The target is a VOC domain-containing protein: MKPPSAIMETALYTDDLDAAEAFYRDVFGLEVVRRLPGQFVFFRCGRQMLLIFDPQQSGRANPDNPIPRHGAVGQGHFCFYAKDKSEVDAWKARFETLGIPLEHYHRWPNDSYSVYIRDPAGNSVEVGEGKLWGFE

The starting binder is a nanobody, numbered sequentially along its chain: DVQLVESGGGLVQPGGSLRLSCAASESISSKKNIAWYRQGPGEQRELVAVIRSGGSLRYADSVKGRFTISRDNAKNMVYLLMSNLRPEDTAVYYCNRLNYLPWGQGTQVTVSS

Predicted starting complex, target first:
Amino acid sequence: MKPPSAIMETALYTDDLDAAEAFYRDVFGLEVVRRLPGQFVFFRCGRQMLLIFDPQQSGRANPDNPIPRHGAVGQGHFCFYAKDKSEVDAWKARFETLGIPLEHYHRWPNDSYSVYIRDPAGNSVEVGEGKLWGFE
Amino acid sequence: DVQLVESGGGLVQPGGSLRLSCAASESISSKKNIAWYRQGPGEQRELVAVIRSGGSLRYADSVKGRFTISRDNAKNMVYLLMSNLRPEDTAVYYCNRLNYLPWGQGTQVTVSS
């Protein structure tokens, strides 16, 4: 059996789904694929999915829903891929123009760059150069 | 459509006080995380204070002990009481849902002798 070649879904949690929807749609241009008010909003990102849940709903026992419960307290983290430093810097400039506070701008030892912001729930959102992990 | 309108800015002397107001629609007042931000000349917008839907509060280190965020749900208002103001507090102040777009017009606070 071969190892998995990709992560298909990233799950994050929020106490304000409307704000999360607006943030990922308007800042990053992500397509909403499915939503259920008060419960979740799901975005497409290339061949991957970003799943945003209200943890009070995703963690709630529901005998009519066989999908296992999940939820987290605190803030999650994930990174959007950028092809090079120029693309990271373009995202950094966009966040500045939109008035989104930059939390951090970092140069890694292998000369790759990342920029960090927070989403409405305080989840850490990175845009990072694929070079960090040897992609391209 | 949620509207947040800032007011209460003005010119104040160092050491003075000012209370900023954020008028919110009834639908967001008590059920959302509301934050005050500020942006000084040539600077990045920074988070100043947060009041979460559960009532917990958070402050930037630069204003801790001097600024107080509060909420009046009956009036659909969020306030920022600023005390012991310093010239570096000079900025346009914005009230918004935490990291929500778009931004309002803001209210100018100028601390100058």

The site combines target helix residues, including A19, A22 and L98, with loops carrying the acidic D15 and D16 and the small P120 and A121. The nanobody meets it with all three binding loops, CDR1 to CDR3, and part of its framework. All structures and binding outcomes here are computational estimates, and none has been measured. Replacements are always in the binder, and each design builds on and is compared with the current lead, initially the starting sequence.

What follows from S to T at position 29, K to H at position 32 and S to G at position 56? In CDR1, K32 forms a salt bridge with target D16; neither serine has a steady contact.

Result: Predicted binding is weaker, with no reliable pose. Losing the salt bridge may contribute, but the three effects cannot be separated.

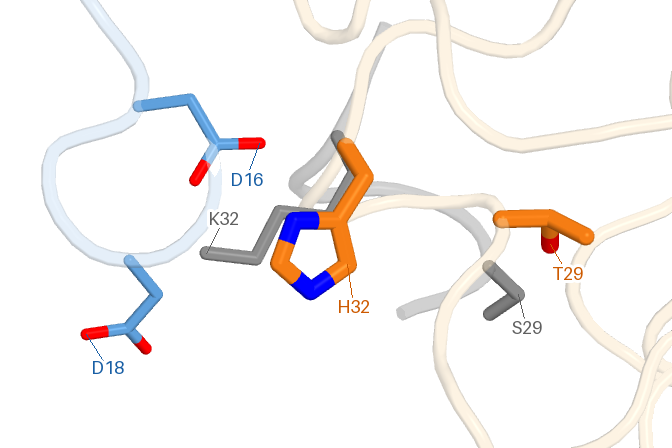
Positions 29 and 32 near target D16 and D18, with old side chains gray, new ones orange and target residues blue. Dashes in these pictures mark polar contacts in a single prediction; the text goes by what most predictions agree on, which may be fewer bonds.

How does N to Y at position 33 fare? This CDR1 asparagine hydrogen-bonds to target D15.

Result: Predicted binding is much stronger, and this design becomes the current lead. Y33 hydrogen-bonds to target Q75 and rests against A121 and G122, probably because its long ring reaches surface that asparagine cannot. Binder K31 also meets target D15, while binder N99 shifts from target D119 and P120 toward I100.

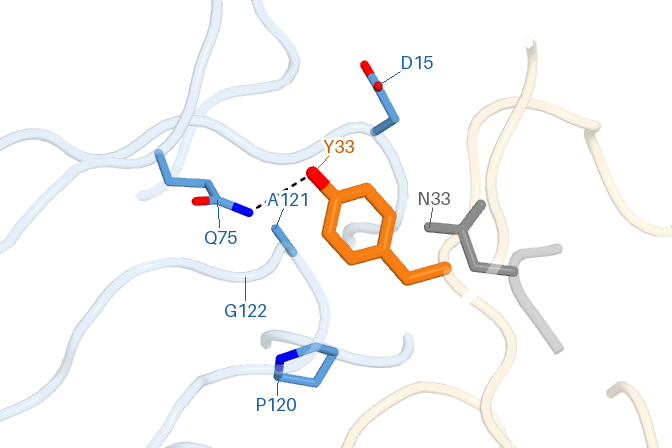
N to Y at position 33, with target D15, Q75, A121 and G122.

What about Y to L at position 33, Y to P at position 100 and L to M at position 101? Y33 touches target Q75, A121 and G122. In CDR3, Y100 lies against target A19 and A22, and L101 against V27 and L98.

Result: The predicted effect is strongly negative, and no dependable complex emerges. Removing both aromatic rings may cost too much packing.

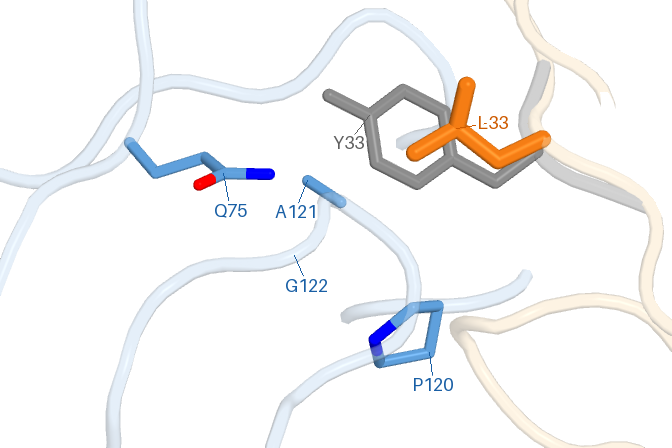
Y to L at position 33, overlaid on the earlier pose near target Q75 and A121.

Does L to F at position 98 change anything? This CDR3 leucine sits against target P120.

Result: The design is predicted to bind far worse, and its placement is uncertain. A rigid, bulky ring may not fit so close to the target loop.

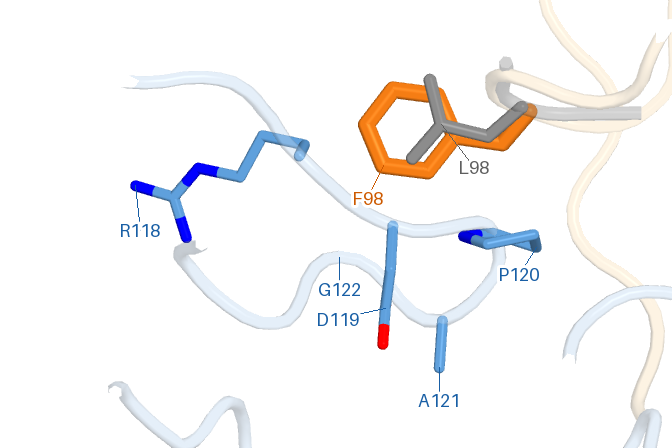
L to F at position 98, beside target residues R118 to G122.

What happens with Y to F at position 33, L to V at position 98 and Y to P at position 100? The old residues contact target Q75, A121 and G122; P120; and A19 and A22, respectively.

Result: This combination is expected to reduce affinity sharply, and it yields no trustworthy pose. The lost hydroxyl at 33 or altered CDR3 shape could be responsible.

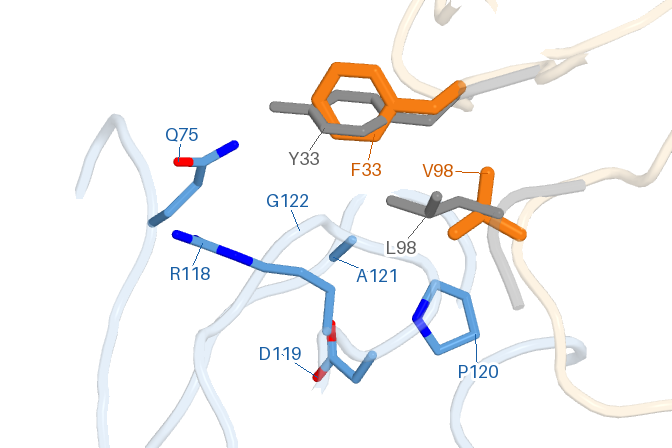
Y to F at position 33 and L to V at position 98, overlaid on the earlier pose near target Q75 and P120.

How does Y to D at position 100 compare? The tyrosine covers target A19 and A22.

Result: Predicted binding is much weaker, with no settled arrangement. Aspartate probably suits these nonpolar alanines poorly, and brings negative charge to an already acidic region.

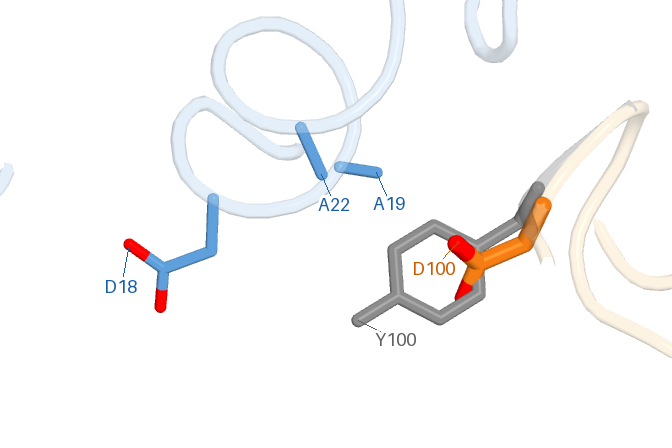
Y to D at position 100, with target D18, A19 and A22.

What comes of Y to N at position 33, I to M at position 34 and R to T at position 52? Y33 reaches target Q75, A121 and G122, I34 has no steady contact, and R52 in CDR2 pairs with target D15.

Result: The predicted effect is heavily negative, leaving the pose unresolved. Giving up the ring and a salt bridge together is a plausible cause.

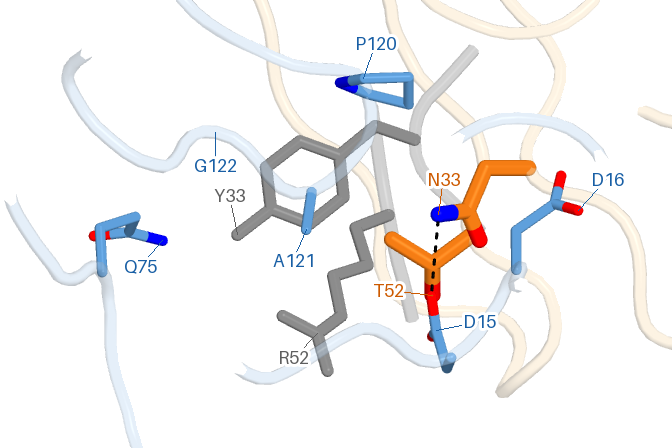
Y to N at position 33 and R to T at position 52, near target D15 and Q75.

What does Y to P at position 100 do alone? Here proline takes the place of the ring against target A19 and A22.

Result: The nanobody is predicted to bind much worse and cannot be placed reliably. Proline offers little reach and constrains the backbone, which could also explain both earlier combinations containing it.

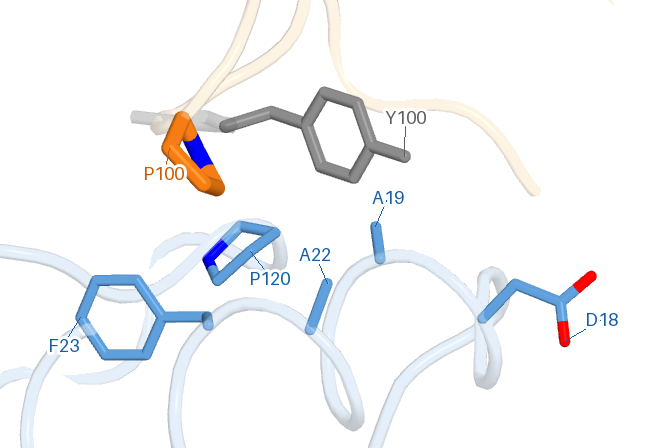
Y to P at position 100, with target A19, A22 and F23.

What about K to R at position 31, K to R at position 32 and L to M at position 98? These residues touch target D15, D16 and P120, respectively.

Result: Predicted binding is weaker. Yet R31 forms salt bridges with target D15 and D54, R32 keeps the bridge to D16, and M98 touches R118, P120 and G122. Binder N99 loses target I100, but the contacts do not clearly explain the decline.

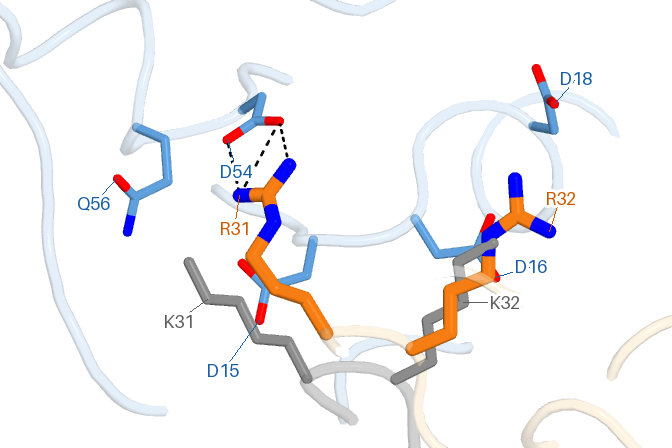
K to R at positions 31 and 32, with target D15, D16 and D54.

How does K to N at position 31 turn out? The CDR1 lysine leans on target D15.

Result: The replacement is expected to reduce affinity greatly, and no convincing pose remains. A shorter, neutral side chain probably complements this acidic patch less well.

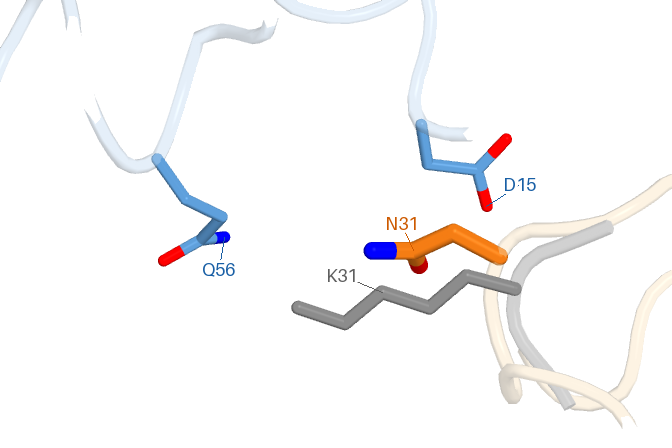
K to N at position 31, near target D15 and Q56.

What results from K to T at position 31, Y to F at position 33 and R to Y at position 58? K31 touches target D15, and Y33 touches Q75, A121 and G122. R58 in CDR2 forms a salt bridge with target E103 but lies near the similarly charged R118.

Result: The design is predicted to bind worse. T31 hydrogen-bonds to target D15, and F33 retains the packing but loses the bond to Q75. Y58 has no steady contact. The polar losses may outweigh the gain.

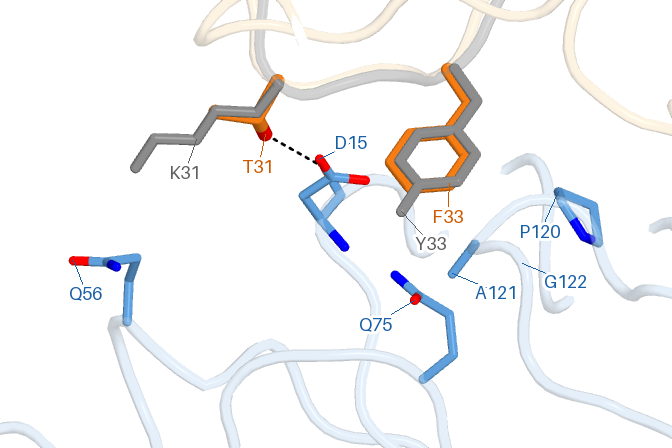
K to T at position 31 and Y to F at position 33, near target D15, Q75 and A121.

What is the effect of K to R at position 31, R to Y at position 58 and R to Y at position 97? K31 touches target D15 and R58 pairs with E103. R97 in CDR3 bridges to target D16 and touches A19.

Result: Predicted binding is far weaker, without a credible pose. Removing two charge pairs is a likely reason.

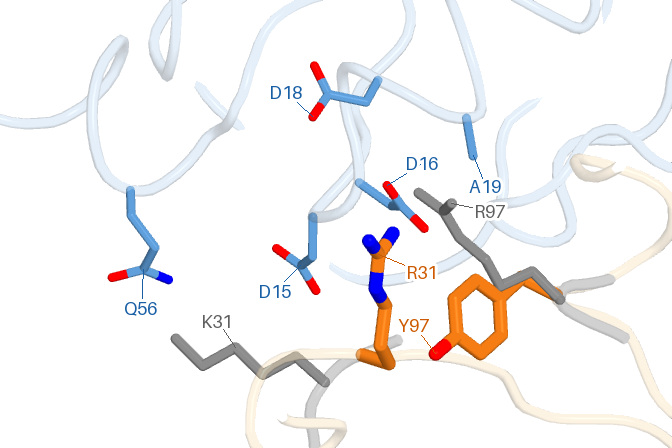
K to R at position 31 and R to Y at position 97, overlaid on the earlier pose near target D15 and D16.

How do R to L at position 58, R to H at position 97 and N to Q at position 99 fare? The arginines pair with target E103 and D16, while N99 touches target I100 and hydrogen-bonds to the R118 backbone.

Result: The predicted effect is strongly negative, and the docking is uncertain. The same salt bridges are at stake, and glutamine may be too long for the backbone bond.

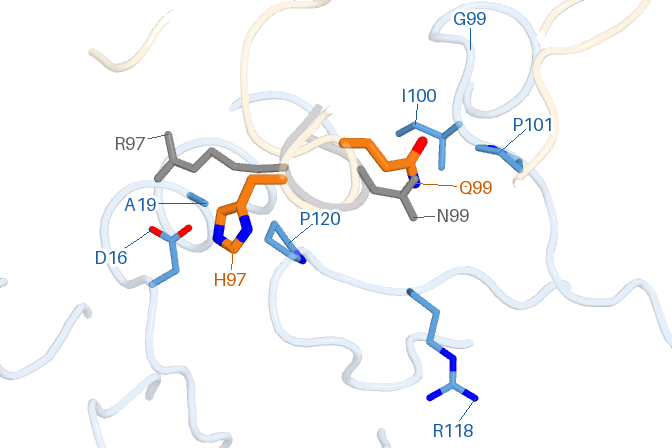
R to H at position 97 and N to Q at position 99, overlaid on the earlier pose near target D16 and R118.

What happens with K to H at position 32, Y to N at position 33 and L to G at position 98? K32 pairs with target D16, Y33 contacts Q75, A121 and G122, and L98 meets P120.

Result: Together they are expected to enhance affinity, making this the current lead. H32 and G98 only graze the target, while N33 hydrogen-bonds to target D15. Binder S53 gains a hydrogen bond to D15 too, and binder R52 one to the target A121 backbone. Less bulk may let the loops settle differently. H32 and N33 each appeared in weaker designs, so context seems to matter.

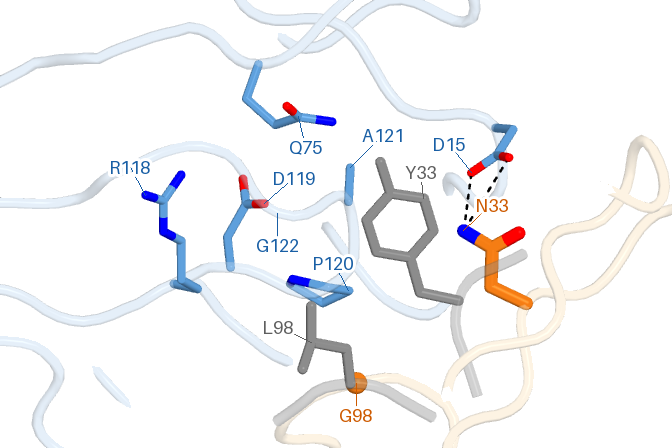
Y to N at position 33 and L to G at position 98, near target D15 and P120.

What about K to R at position 31, Y to L at position 100 and L to I at position 101? K31 now just brushes target D15, Y100 covers A19 and A22, and L101 touches target L98.

Result: Predicted binding is much stronger, and this design becomes the current lead. R31 forms salt bridges with target D15 and D54 and hydrogen-bonds to Q56. L100 packs against target A19 and F23, and I101 against D26 and L98. Binder N33 switches from target D15 to the P120 backbone. Charge pairing and nonpolar fit may both help, though R31 also appeared in weaker designs and no replacement earns sole credit.

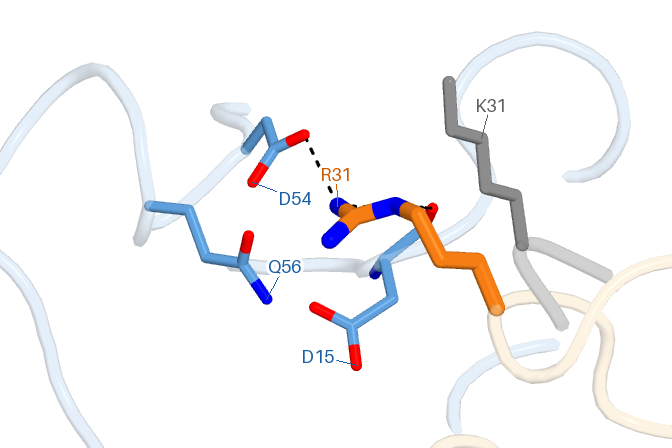
K to R at position 31, with target D15, D54 and Q56.

How does R to M at position 97 compare? The arginine holds a salt bridge with target D16.

Result: The design is predicted to bind far worse, with no reliable pose. Methionine is long but uncharged, suggesting that the charge matters, as the tyrosine and histidine designs also imply.

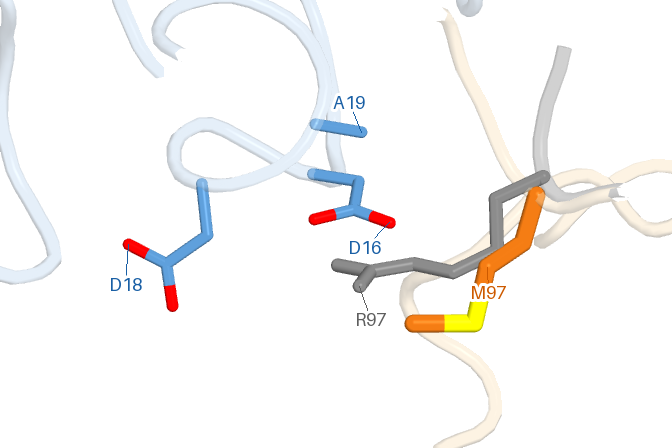
R to M at position 97, overlaid on the earlier pose near target D16, D18 and A19.

The best design carries R31, H32, G98, L100 and I101, with position 33 back to asparagine. It is predicted to bind far better than the start, with a confidently modelled interface.

Its sequence is: DVQLVESGGGLVQPGGSLRLSCAASESISSRHNIAWYRQGPGEQRELVAVIRSGGSLRYADSVKGRFTISRDNAKNMVYLLMSNLRPEDTAVYYCNRGNLIPWGQGTQVTVSS

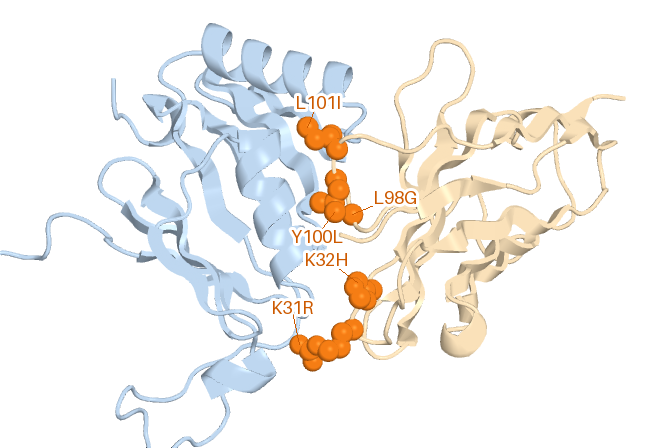
The final complex, with the target pale blue, the binder pale orange and side chains that differ from the start as orange spheres.

The predictions favor positive charge facing the target's acidic loops: binder R97 against D16, and R31 against D15 and D54. They favor nonpolar side chains at binder positions 100 and 101, facing target A19, F23 and L98. Binder N33, N99 and W103 supply hydrogen bonds to the target backbone, and S53 one to D15. Position 33 depends on its neighbors: tyrosine is favored with K32 and L98, while asparagine works alongside H32 and G98. The predictions argue against removing the charge at 97, asparagine at 31, phenylalanine at 98, and aspartate or proline at 100.